Scientist: The target is an HTH arsR-type domain-containing protein: MTENDTFLTNPRLFEEKANILKALAHPVRLCIVKGLIETGGSNVTNMQNCLDMPQSTISQHIGKLKAFGIIDWQRNGLEIIYSVSDENIKKLIEVLF

The starting binder is this antibody Fv: VH: QVQLQQSGPRLVRPSQTLSLTCAISGDSINKYGVNWSWIRQSPSRGLEWLGRTNVYNPGRNDYAVSVKSRITVNPDTSRNQFTLQLNSVTPEDTALYYCARRDVLKGGNGLDYWGQGTLVTVSS VL: QSALTQPASVSGSPGQSITISCTGTSSDDLRRHKVSWYQQHPDKAPKVLLYDVSKRPSGVSSRFSGSKSGNTASLTISGLQAEDQADYHCSSFRLVNLYVFGGGTKLTVL

Predicted starting complex, target first:
Amino acid sequence: MTENDTFLTNPRLFEEKANILKALAHPVRLCIVKGLIETGGSNVTNMQNCLDMPQSTISQHIGKLKAFGIIDWQRNGLEIIYSVSDENIKKLIEVLF
Amino acid sequence: QVQLQQSGPRLVRPSQTLSLTCAISGDSINKYGVNWSWIRQSPSRGLEWLGRTNVYNPGRNDYAVSVKSRITVNPDTSRNQFTLQLNSVTPEDTALYYCARRDVLKGGNGLDYWGQGTLVTVSS
Amino acid sequence: QSALTQPASVSGSPGQSITISCTGTSSDDLRRHKVSWYQQHPDKAPKVLLYDVSKRPSGVSSRFSGSKSGNTASLTISGLQAEDQADYHCSSFRLVNLYVFGGGTKLTVL
């Protein structure tokens, strides 16, 4: 039996989706997410070179995207490589652009 | 000058694994912003993108939905090459297979260098 | 499998201008997608002619131009030459499934 997901029956689901939208509601964070999808992944230094912003600013935006599960990461040698693996995020970005 | 040189068997039996290699000369496989793809071509379906790998994010490849359950693309940085494995092939996998490069930073969405092509026949 | 729609063949005489169309489908709507074009001579690999709708890589003749209007992209070849006789493929770039190609158009130079 499939539960009917309404705000009354599953308010946490709606909170989670709203938080994803809040995390994406910034021009720099949209640019980061779109770029990560297009390249297949990037470190902060390469993002900095493409966005023309201080590394500390890029890192703050990455932190927000990570906290909401929008992007993930893995270590590759001495670097951290960020990427988008959630297909629904990719579809959402594609609809917007 | 950048060249993509393909190798691999031309005949594969149904249910076996198709394996091809694309060796790169004149460029490095581990270049930021560059992705490496496999594409195939048949008279009935034309050109069909199969998947890509990004050396900067190994293990996080993108594959076409049509082959996602059967395909693996692996980079090999020590040999400056990447491979295609396509499992459980049928005669419908008979095609001319190409490898190709995309430079996201310089060439946008274009596949700017292609291998010479390898005709793979799947038959019993 | 969805493919972008291209005419199967077009023809033209030397010196003419010709246009090859590429139309999206319900699953591959071109309005939001970037388009690229490839030239393929017999027994050769495809070669990129245009990317991001209308941009030419270095070394591609200015006789090749591209545009997009709504759900249709167009490749125009001006000053048609005998060596332009080839197959022409359009492709859309997407964030999911990345590339979708058209069925291809055979250009015959009369």
């Amino acid at each position: 039996m499939t539960e009917n997901d309404t705000f009354l029956t599953n308010p946490r689901l709606f909170e989670e989706k709203a938080n994803i939208l809040k995390a994406l509601a910034h021009p720099v964070r949209l640019c980061i997410v779109k770029g990560l999808i297009e390249t297949g992944g990037s470190n902060v230094t390469n993002m900095q070179n493409c966005l023309d912003m201080p590394q500390s600013t890029i890192s703050q935006h990455i932190g927000k995207l990570k906290a909401f599960g929008i992007i993930d990461w893995q270590r590759n040698g001495l670097e951290i490589i960020y990427s988008v693996s959630d297909e629904n995020i990719k579809k959402l970005i594609e609809v917007l652009f | 000058q950048v060249q993509l040189q393909q190798s691999g068997p031309r005949l594969v039996r149904p249910s076996q694994t198709l394996s091809l290699t694309c060796a790169i000369s004149g460029d490095s496989i581990n270049k930021y912003g560059v992705n490496w793809s496999w594409i195939r071509q048949s008279p009935s379906r034309g050109l069909e993108w199969l998947g890509r790998t990004n050396v900067y994010n190994p293990g996080r490849n993108d594959y076409a939905v049509s082959v996602k359950s059967r395909i693996t693309v692996n980079p090999d940085t020590s040999r400056n090459q990447f491979t295609l494995q396509l499992n459980s092939v049928t005669p419908e996998d008979t095609a001319l297979y190409y490898c190709a490069r995309r430079d996201v930073l310089k060439g946008g969405n274009g596949l700017d260098y292609w291998g010479q092509g390898t005709l793979v026949t799947v038959s019993s | 499998q969805s493919a972008l729609t291209q005419p199967a063949s077009v023809s033209g005489s030397p010196g003419q201008s010709i246009t090859i169309s590429c139309t999206g489908t319900s699953s591959d709507d071109l309005r939001r997608h970037k388009v690229s074009w490839y030239q393929q001579h017999p027994d050769k690999a495809p070669k990129v002619l245009l990317y991001d709708v209308s941009k030419r890589p270095s070394g591609v003749s200015s006789r090749f131009s591209g545009s997009k209007s709504g759900n249709t992209a167009s490749l125009t070849i001006s000053g048609l030459q005998a060596e332009d006789q080839a197959d022409y493929h359009c492709s859309s770039f997407r964030l999911v499934n990345l590339y979708v190609f058209g069925g291809g158009t055979k250009l015959t130079v009369l």

Where do they meet?

Colleague: The heavy chain covers the target's helix end at Ile37 to Thr39, the Gly40 loop and neighboring strands. The light chain reaches Ile37, Glu38 and the helix carrying Lys90 to Glu94. Antibody residues take H: or L:, numbered sequentially along each chain, and unprefixed residues are the target's. All structures and effects on binding here are computed, not measured.

Scientist: What do H:Val55His and H:Asn57Met do in CDR-H2?

Colleague: The modelled interaction gets weaker. H:Val55 only grazes Asn76, but H:Asn57 hydrogen-bonds to Gln74, Ser83 and the Gly40 backbone. Methionine probably cannot replace that network, though the substitutions come together and the new pose is uncertain.

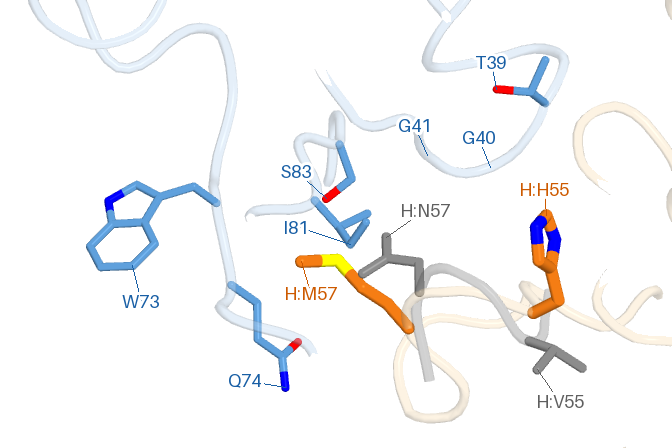
H:Asn57Met and H:Val55His near Gly40, Gln74 and Ser83, with old side chains gray, new ones orange and target residues blue. These views use one predicted model apiece and draw its polar contacts as dashes; the text follows the consensus of the predictions, so the two can differ.

Scientist: What about H:Asn35Lys in CDR-H1?

Colleague: It is strongly disfavored by the calculation. H:Asn35 hydrogen-bonds to the Thr39 backbone. Lysine may be too long for that spot, but no reliable pose confirms this.

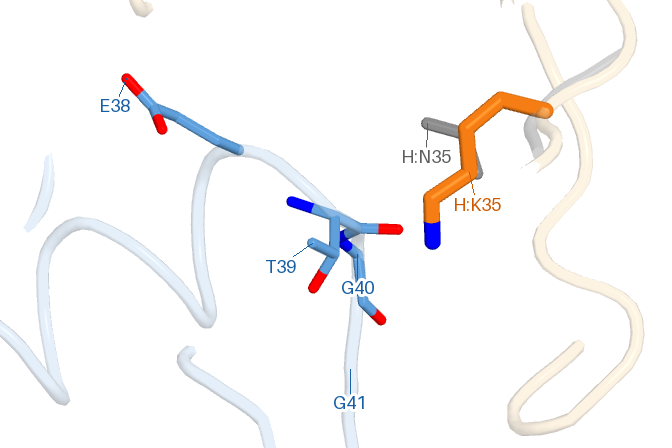
H:Asn35Lys laid onto the earlier pose, near Glu38, Thr39 and Gly40.

Scientist: And L:Leu95Glu in CDR-L3?

Colleague: It is expected to reduce affinity sharply. The leucine rests against Ile37, Ile93 and Glu94. Glutamate cannot be placed confidently, but would presumably bring charge into a greasy patch beside another acid.

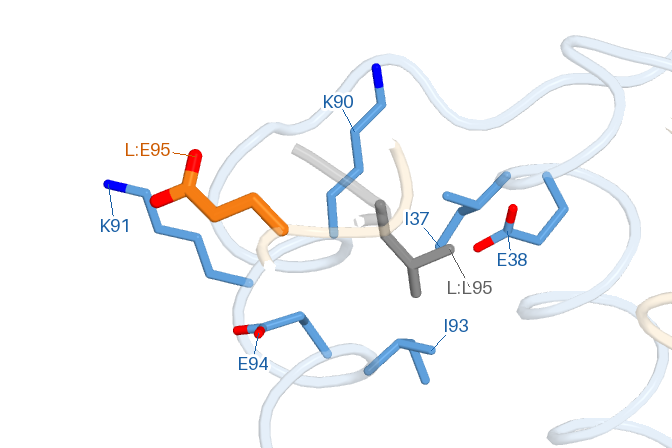
L:Leu95Glu near Ile37, Ile93 and Glu94.

Scientist: How does H:Asn57His fare?

Colleague: The modelled interaction gets much weaker, with no dependable pose. A bulkier ring probably cannot reproduce the amide's bonds to Gly40, Gln74 and Ser83, which also fits the methionine design.

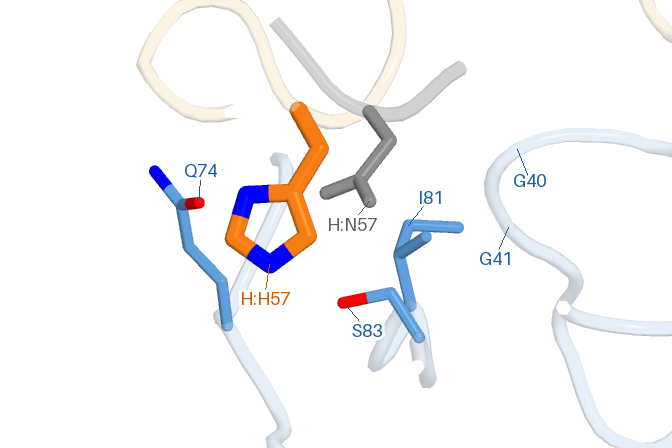
H:Asn57His near Gly40, Gln74 and Ser83.

Scientist: What about H:Tyr56Phe in CDR-H2 with L:Arg94Ile in CDR-L3?

Colleague: The calculation strongly disfavors the pair, which removes a hydroxyl and a positive charge. H:Tyr56 only brushes Asn76, Glu79 and Ile81, and L:Arg94 hardly reaches Glu94. These faint contacts don't explain the loss, and the new geometry is unresolved.

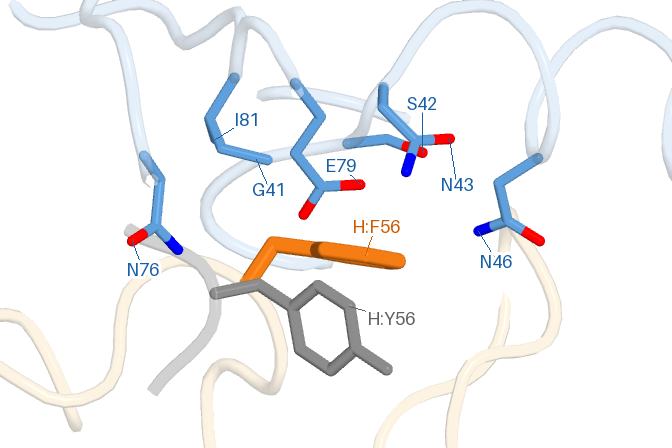
H:Tyr56Phe near Asn76, Glu79 and Ile81.

Scientist: And H:Tyr32Phe in CDR-H1 with H:Gly110Ala in CDR-H3?

Colleague: Expected affinity falls steeply, and the pose is uncertain. H:Tyr32 lies against Ser42 and Asn46 and hydrogen-bonds to Ser42, while H:Gly110 has no stable contact. Either the missing hydroxyl or a more constrained CDR-H3 could be responsible.

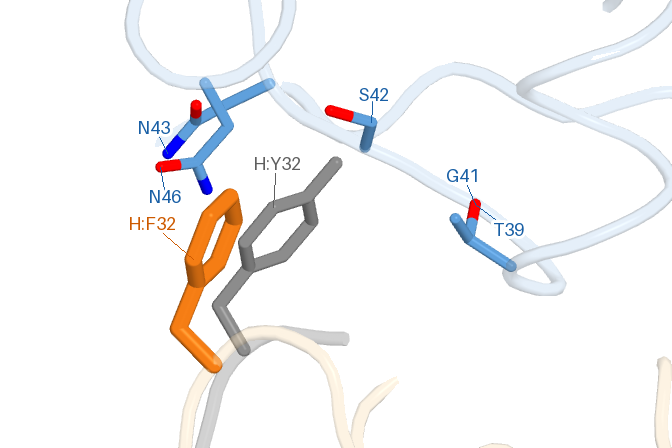
H:Tyr32Phe laid onto the earlier pose, near Ser42 and Asn46.

Scientist: What about H:Tyr32Met with H:Val104Ala in CDR-H3?

Colleague: The modelled interaction gets stronger, so this design replaces the start as the incumbent, the best so far. H:Met32 packs against Ile81 instead of Ser42 and Asn46, and H:Ala104 only skims Thr39, where valine packed. H:Tyr56 gains hydrogen bonds to the Thr39 and Gly41 backbones, while H:Asn54, L:Arg32 and L:His33 lose theirs to Thr39, Val95 and Glu94, respectively. Slimmer side chains may let the loops resettle, but neither substitution can be credited alone.

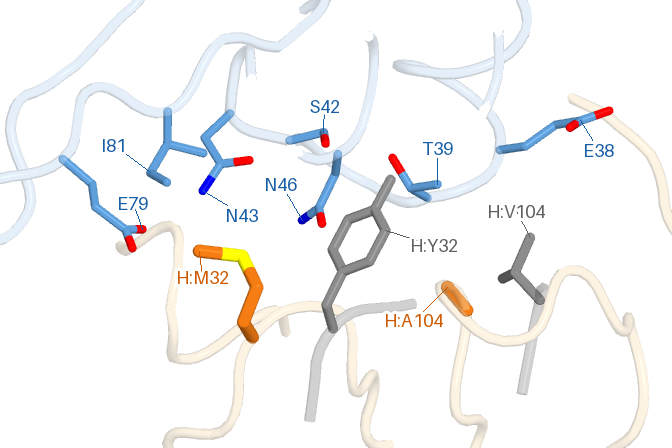
H:Tyr32Met and H:Val104Ala near Thr39, Ser42, Asn46 and Ile81.

Scientist: From there, what do H:Arg52His and H:Arg60Leu do in CDR-H2?

Colleague: They are expected to reduce affinity greatly. H:Arg52 hydrogen-bonds to the Ile37 and Glu38 backbones, and H:Arg60 forms a salt bridge with Asp72. The replacements probably lack the reach and charge for these roles, although no trustworthy pose emerges.

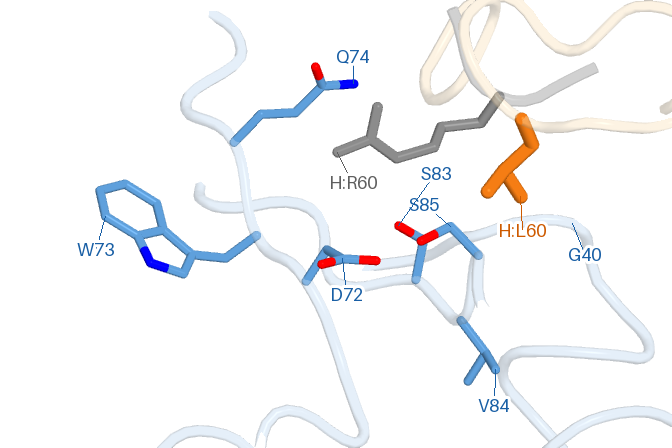
H:Arg60Leu near Asp72, Gln74 and Ser83.

Scientist: And H:Arg102Glu in CDR-H3?

Colleague: It is favored by the calculation and joins the incumbent. Arginine's hydrogen bond to the Glu38 backbone goes, and glutamate scarcely touches that residue. Elsewhere, H:Asn54 gains bonds to the Thr39 and Gly40 backbones, H:Met32 shifts from Ile81 to Asn43, and L:Arg94 loses a salt bridge with Glu94. The benefit may therefore be indirect.

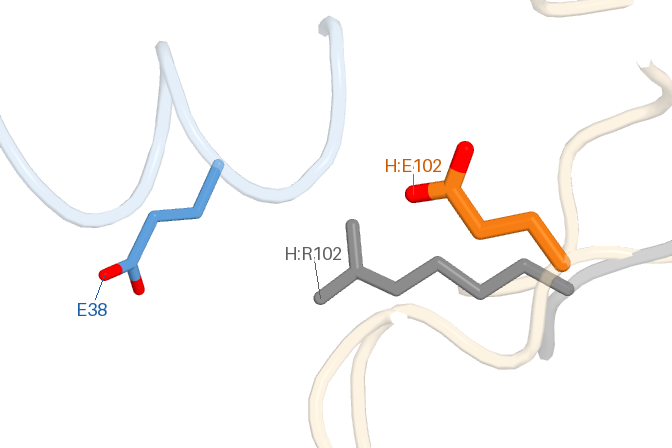
H:Arg102Glu beside Glu38.

Scientist: What about H:Val55Gly in CDR-H2 with H:Lys106Gly in CDR-H3?

Colleague: The pair is expected to enhance affinity, and both carry forward. Valine only grazed Asn76, and neither the lysine nor the glycines hold a steady contact. H:Met32 returns to Ile81, and H:Asn54 loses its backbone bonds. The contacts don't explain the gain; glycine may let the loops bend more comfortably.

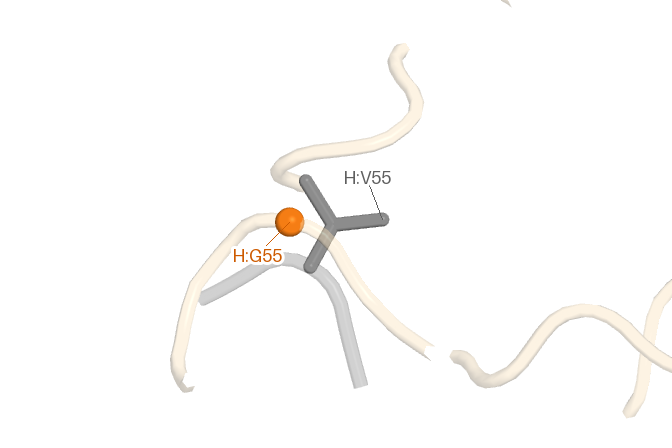
H:Val55Gly, with no target residue close enough to draw.

Scientist: How do H:Arg52Ile and H:Tyr56Val fare?

Colleague: The modelled interaction gets far weaker, leaving the pose in doubt. In the incumbent, H:Arg52 bonds to the Ile37 and Glu38 backbones, while H:Tyr56 bonds to those of Thr39 and Gly41 and leans on Ile81. Branched hydrocarbon side chains cannot make such bonds, a likely cause.

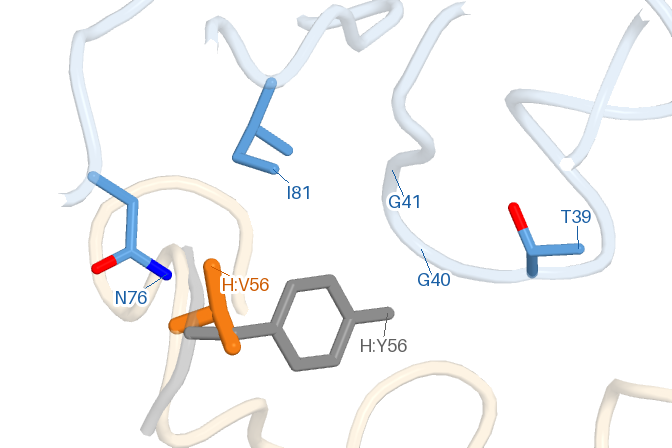
H:Tyr56Val laid onto the earlier pose, near Thr39, Gly41 and Ile81.

Scientist: And H:Leu105Arg in CDR-H3 with L:Val96Ile in CDR-L3?

Colleague: Expected affinity is about the same, so the incumbent stays. Arginine gives up leucine's glancing contact with Thr39 and Asn46. Isoleucine keeps valine's packing against Lys90 and Lys91 and adds Glu94, while L:Arg32 loses its hydrogen bond to the Phe97 backbone.

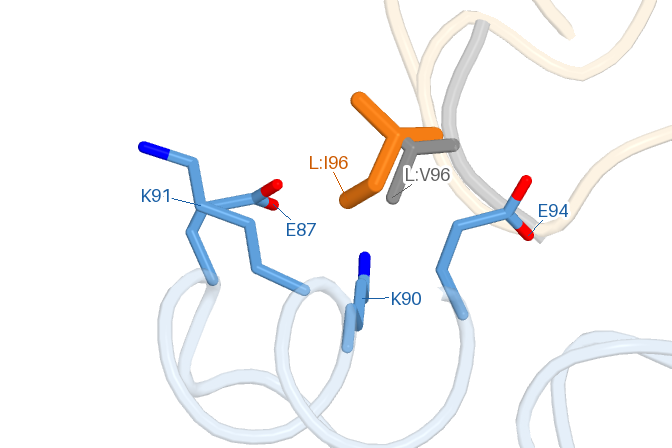
L:Val96Ile near Lys90, Lys91 and Glu94.

Scientist: What about H:Met32Phe with H:Ala104Val?

Colleague: The calculation disfavors this design. Phenylalanine trades Ile81 for Thr39, Ser42, Asn46 and Cys50, and valine sits against Thr39 as alanine does. The pair resembles the starting one, suggesting that more bulk here is unhelpful even when it touches more of the target.

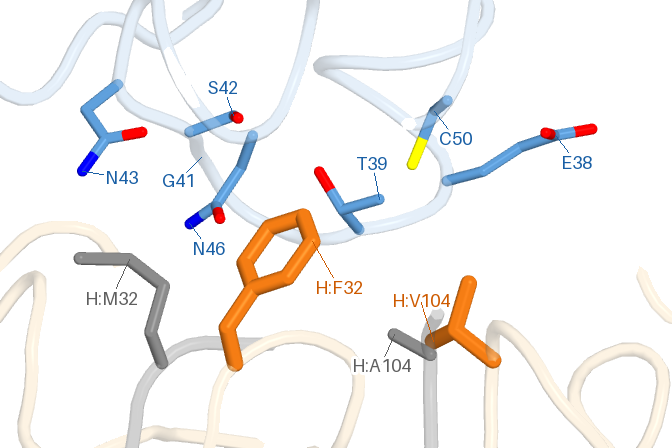
H:Met32Phe and H:Ala104Val near Thr39, Ser42, Asn46 and Cys50.

Scientist: What does L:Val96Ile do alone?

Colleague: The modelled interaction is essentially unchanged, and valine stays. Isoleucine again adds Glu94 to the packing against Lys90 and Lys91, so the extra carbon seems tolerated without benefit.

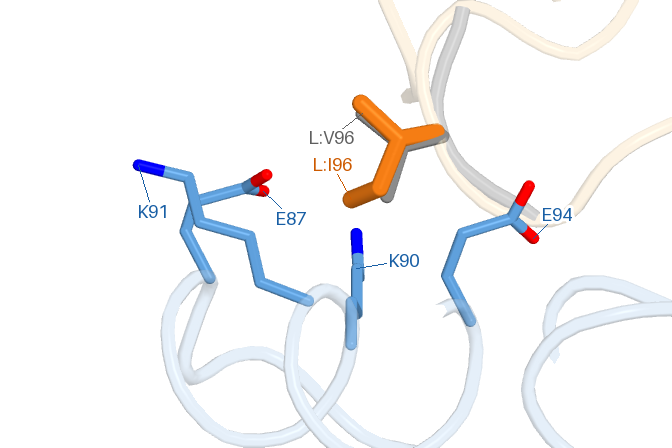
L:Val96Ile near Glu87, Lys90, Lys91 and Glu94.

Scientist: And H:Asn109Leu in CDR-H3?

Colleague: A large drop in affinity is expected. Asparagine hydrogen-bonds to the Glu38 backbone, whereas the similarly sized leucine merely rests against that residue. H:Tyr56 also swaps its Thr39 and Gly41 bonds for Asn43 and Glu79, and H:Met32 moves from Ile81 to Asn46. The amide may help hold the heavy chain in register.

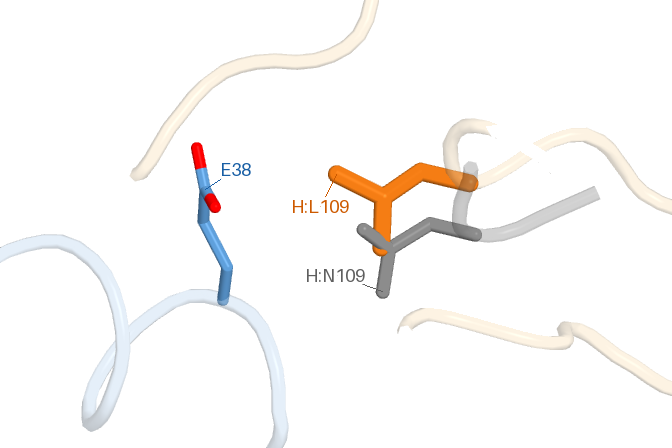
H:Asn109Leu beside Glu38.

Scientist: What about H:Asn109Phe?

Colleague: The modelled interaction gets weaker, though less so than with leucine. Packing again replaces the Glu38 backbone bond, and L:Arg32 loses its bond to Phe97. H:Tyr56 keeps its partners, which may explain the smaller penalty.

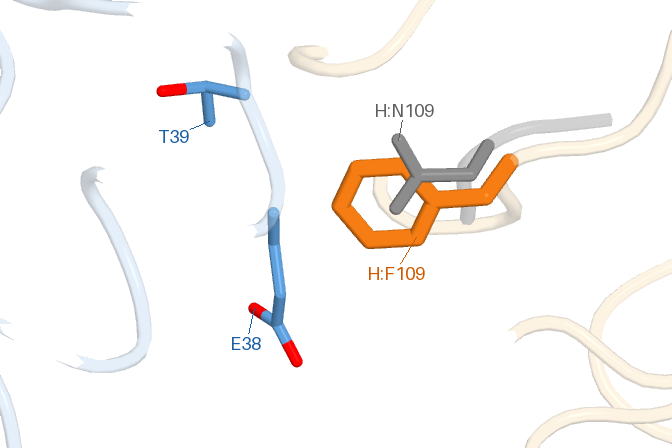
H:Asn109Phe near Glu38 and Thr39.

Scientist: And H:Arg52Ser with H:Ala104Gln?

Colleague: That design is heavily disfavored by the calculation. Serine loses arginine's hold on the Ile37 and Glu38 backbones. Glutamine adds bonds to the Glu38 and Thr39 backbones, but H:Met32 leaves Ile81 and framework H:Asp62 approaches the like-charged Glu87. Losing arginine is the likely problem, though it is never replaced alone.

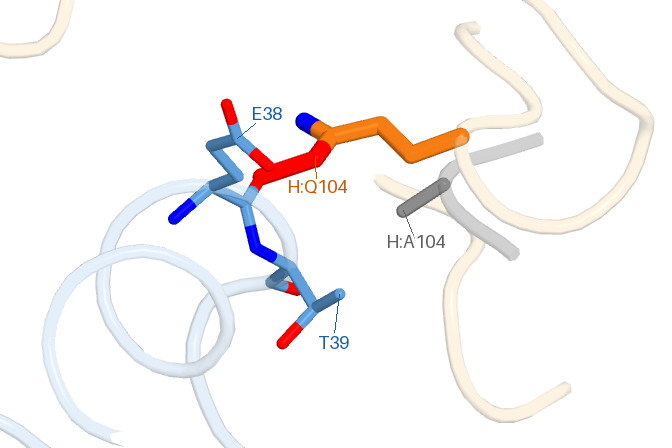
H:Ala104Gln near Glu38 and Thr39.

Scientist: Which design comes out best overall?

Colleague: The incumbent with H:Tyr32Met, H:Val55Gly, H:Arg102Glu, H:Val104Ala and H:Lys106Gly. Its interface is confidently predicted, and its modelled interaction is far stronger than the start's. Its sequence is: VH: QVQLQQSGPRLVRPSQTLSLTCAISGDSINKMGVNWSWIRQSPSRGLEWLGRTNGYNPGRNDYAVSVKSRITVNPDTSRNQFTLQLNSVTPEDTALYYCAREDALGGGNGLDYWGQGTLVTVSS VL: QSALTQPASVSGSPGQSITISCTGTSSDDLRRHKVSWYQQHPDKAPKVLLYDVSKRPSGVSSRFSGSKSGNTASLTISGLQAEDQADYHCSSFRLVNLYVFGGGTKLTVL

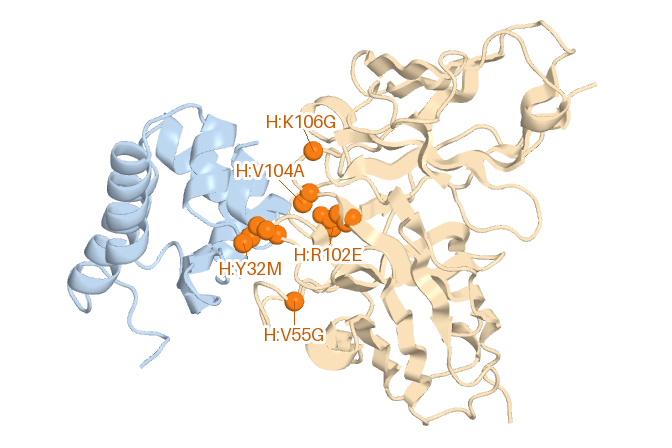
The final complex, with the target pale blue, the binder pale orange and side chains that differ from the start as orange spheres.

Scientist: So what does this target want from a binder?

Colleague: The predictions favor hydrogen bonds to the exposed backbone from Ile37 to Gly41, supplied by compact amides at H:Asn35, H:Asn57 and H:Asn109 and the longer reach of H:Arg52 and H:Tyr56. They also favor nonpolar L:Leu95 against Ile37 and Ile93, with valine or isoleucine at L:96. Salt bridges surround this core: H:Arg60 with Asp72, H:Asp62 with Lys90, H:Lys68 with Glu87 and L:Lys34 with Glu38.

Nearby, the calculation prefers H:Glu102 to arginine, flexible H:Met32 paired with small H:Ala104, and glycines together at H:55 and H:106. It argues against an acid at L:95, against an aromatic at H:32 combined with valine at H:104, and against trading the side chains that bond to the target's backbone for greasy or differently sized ones.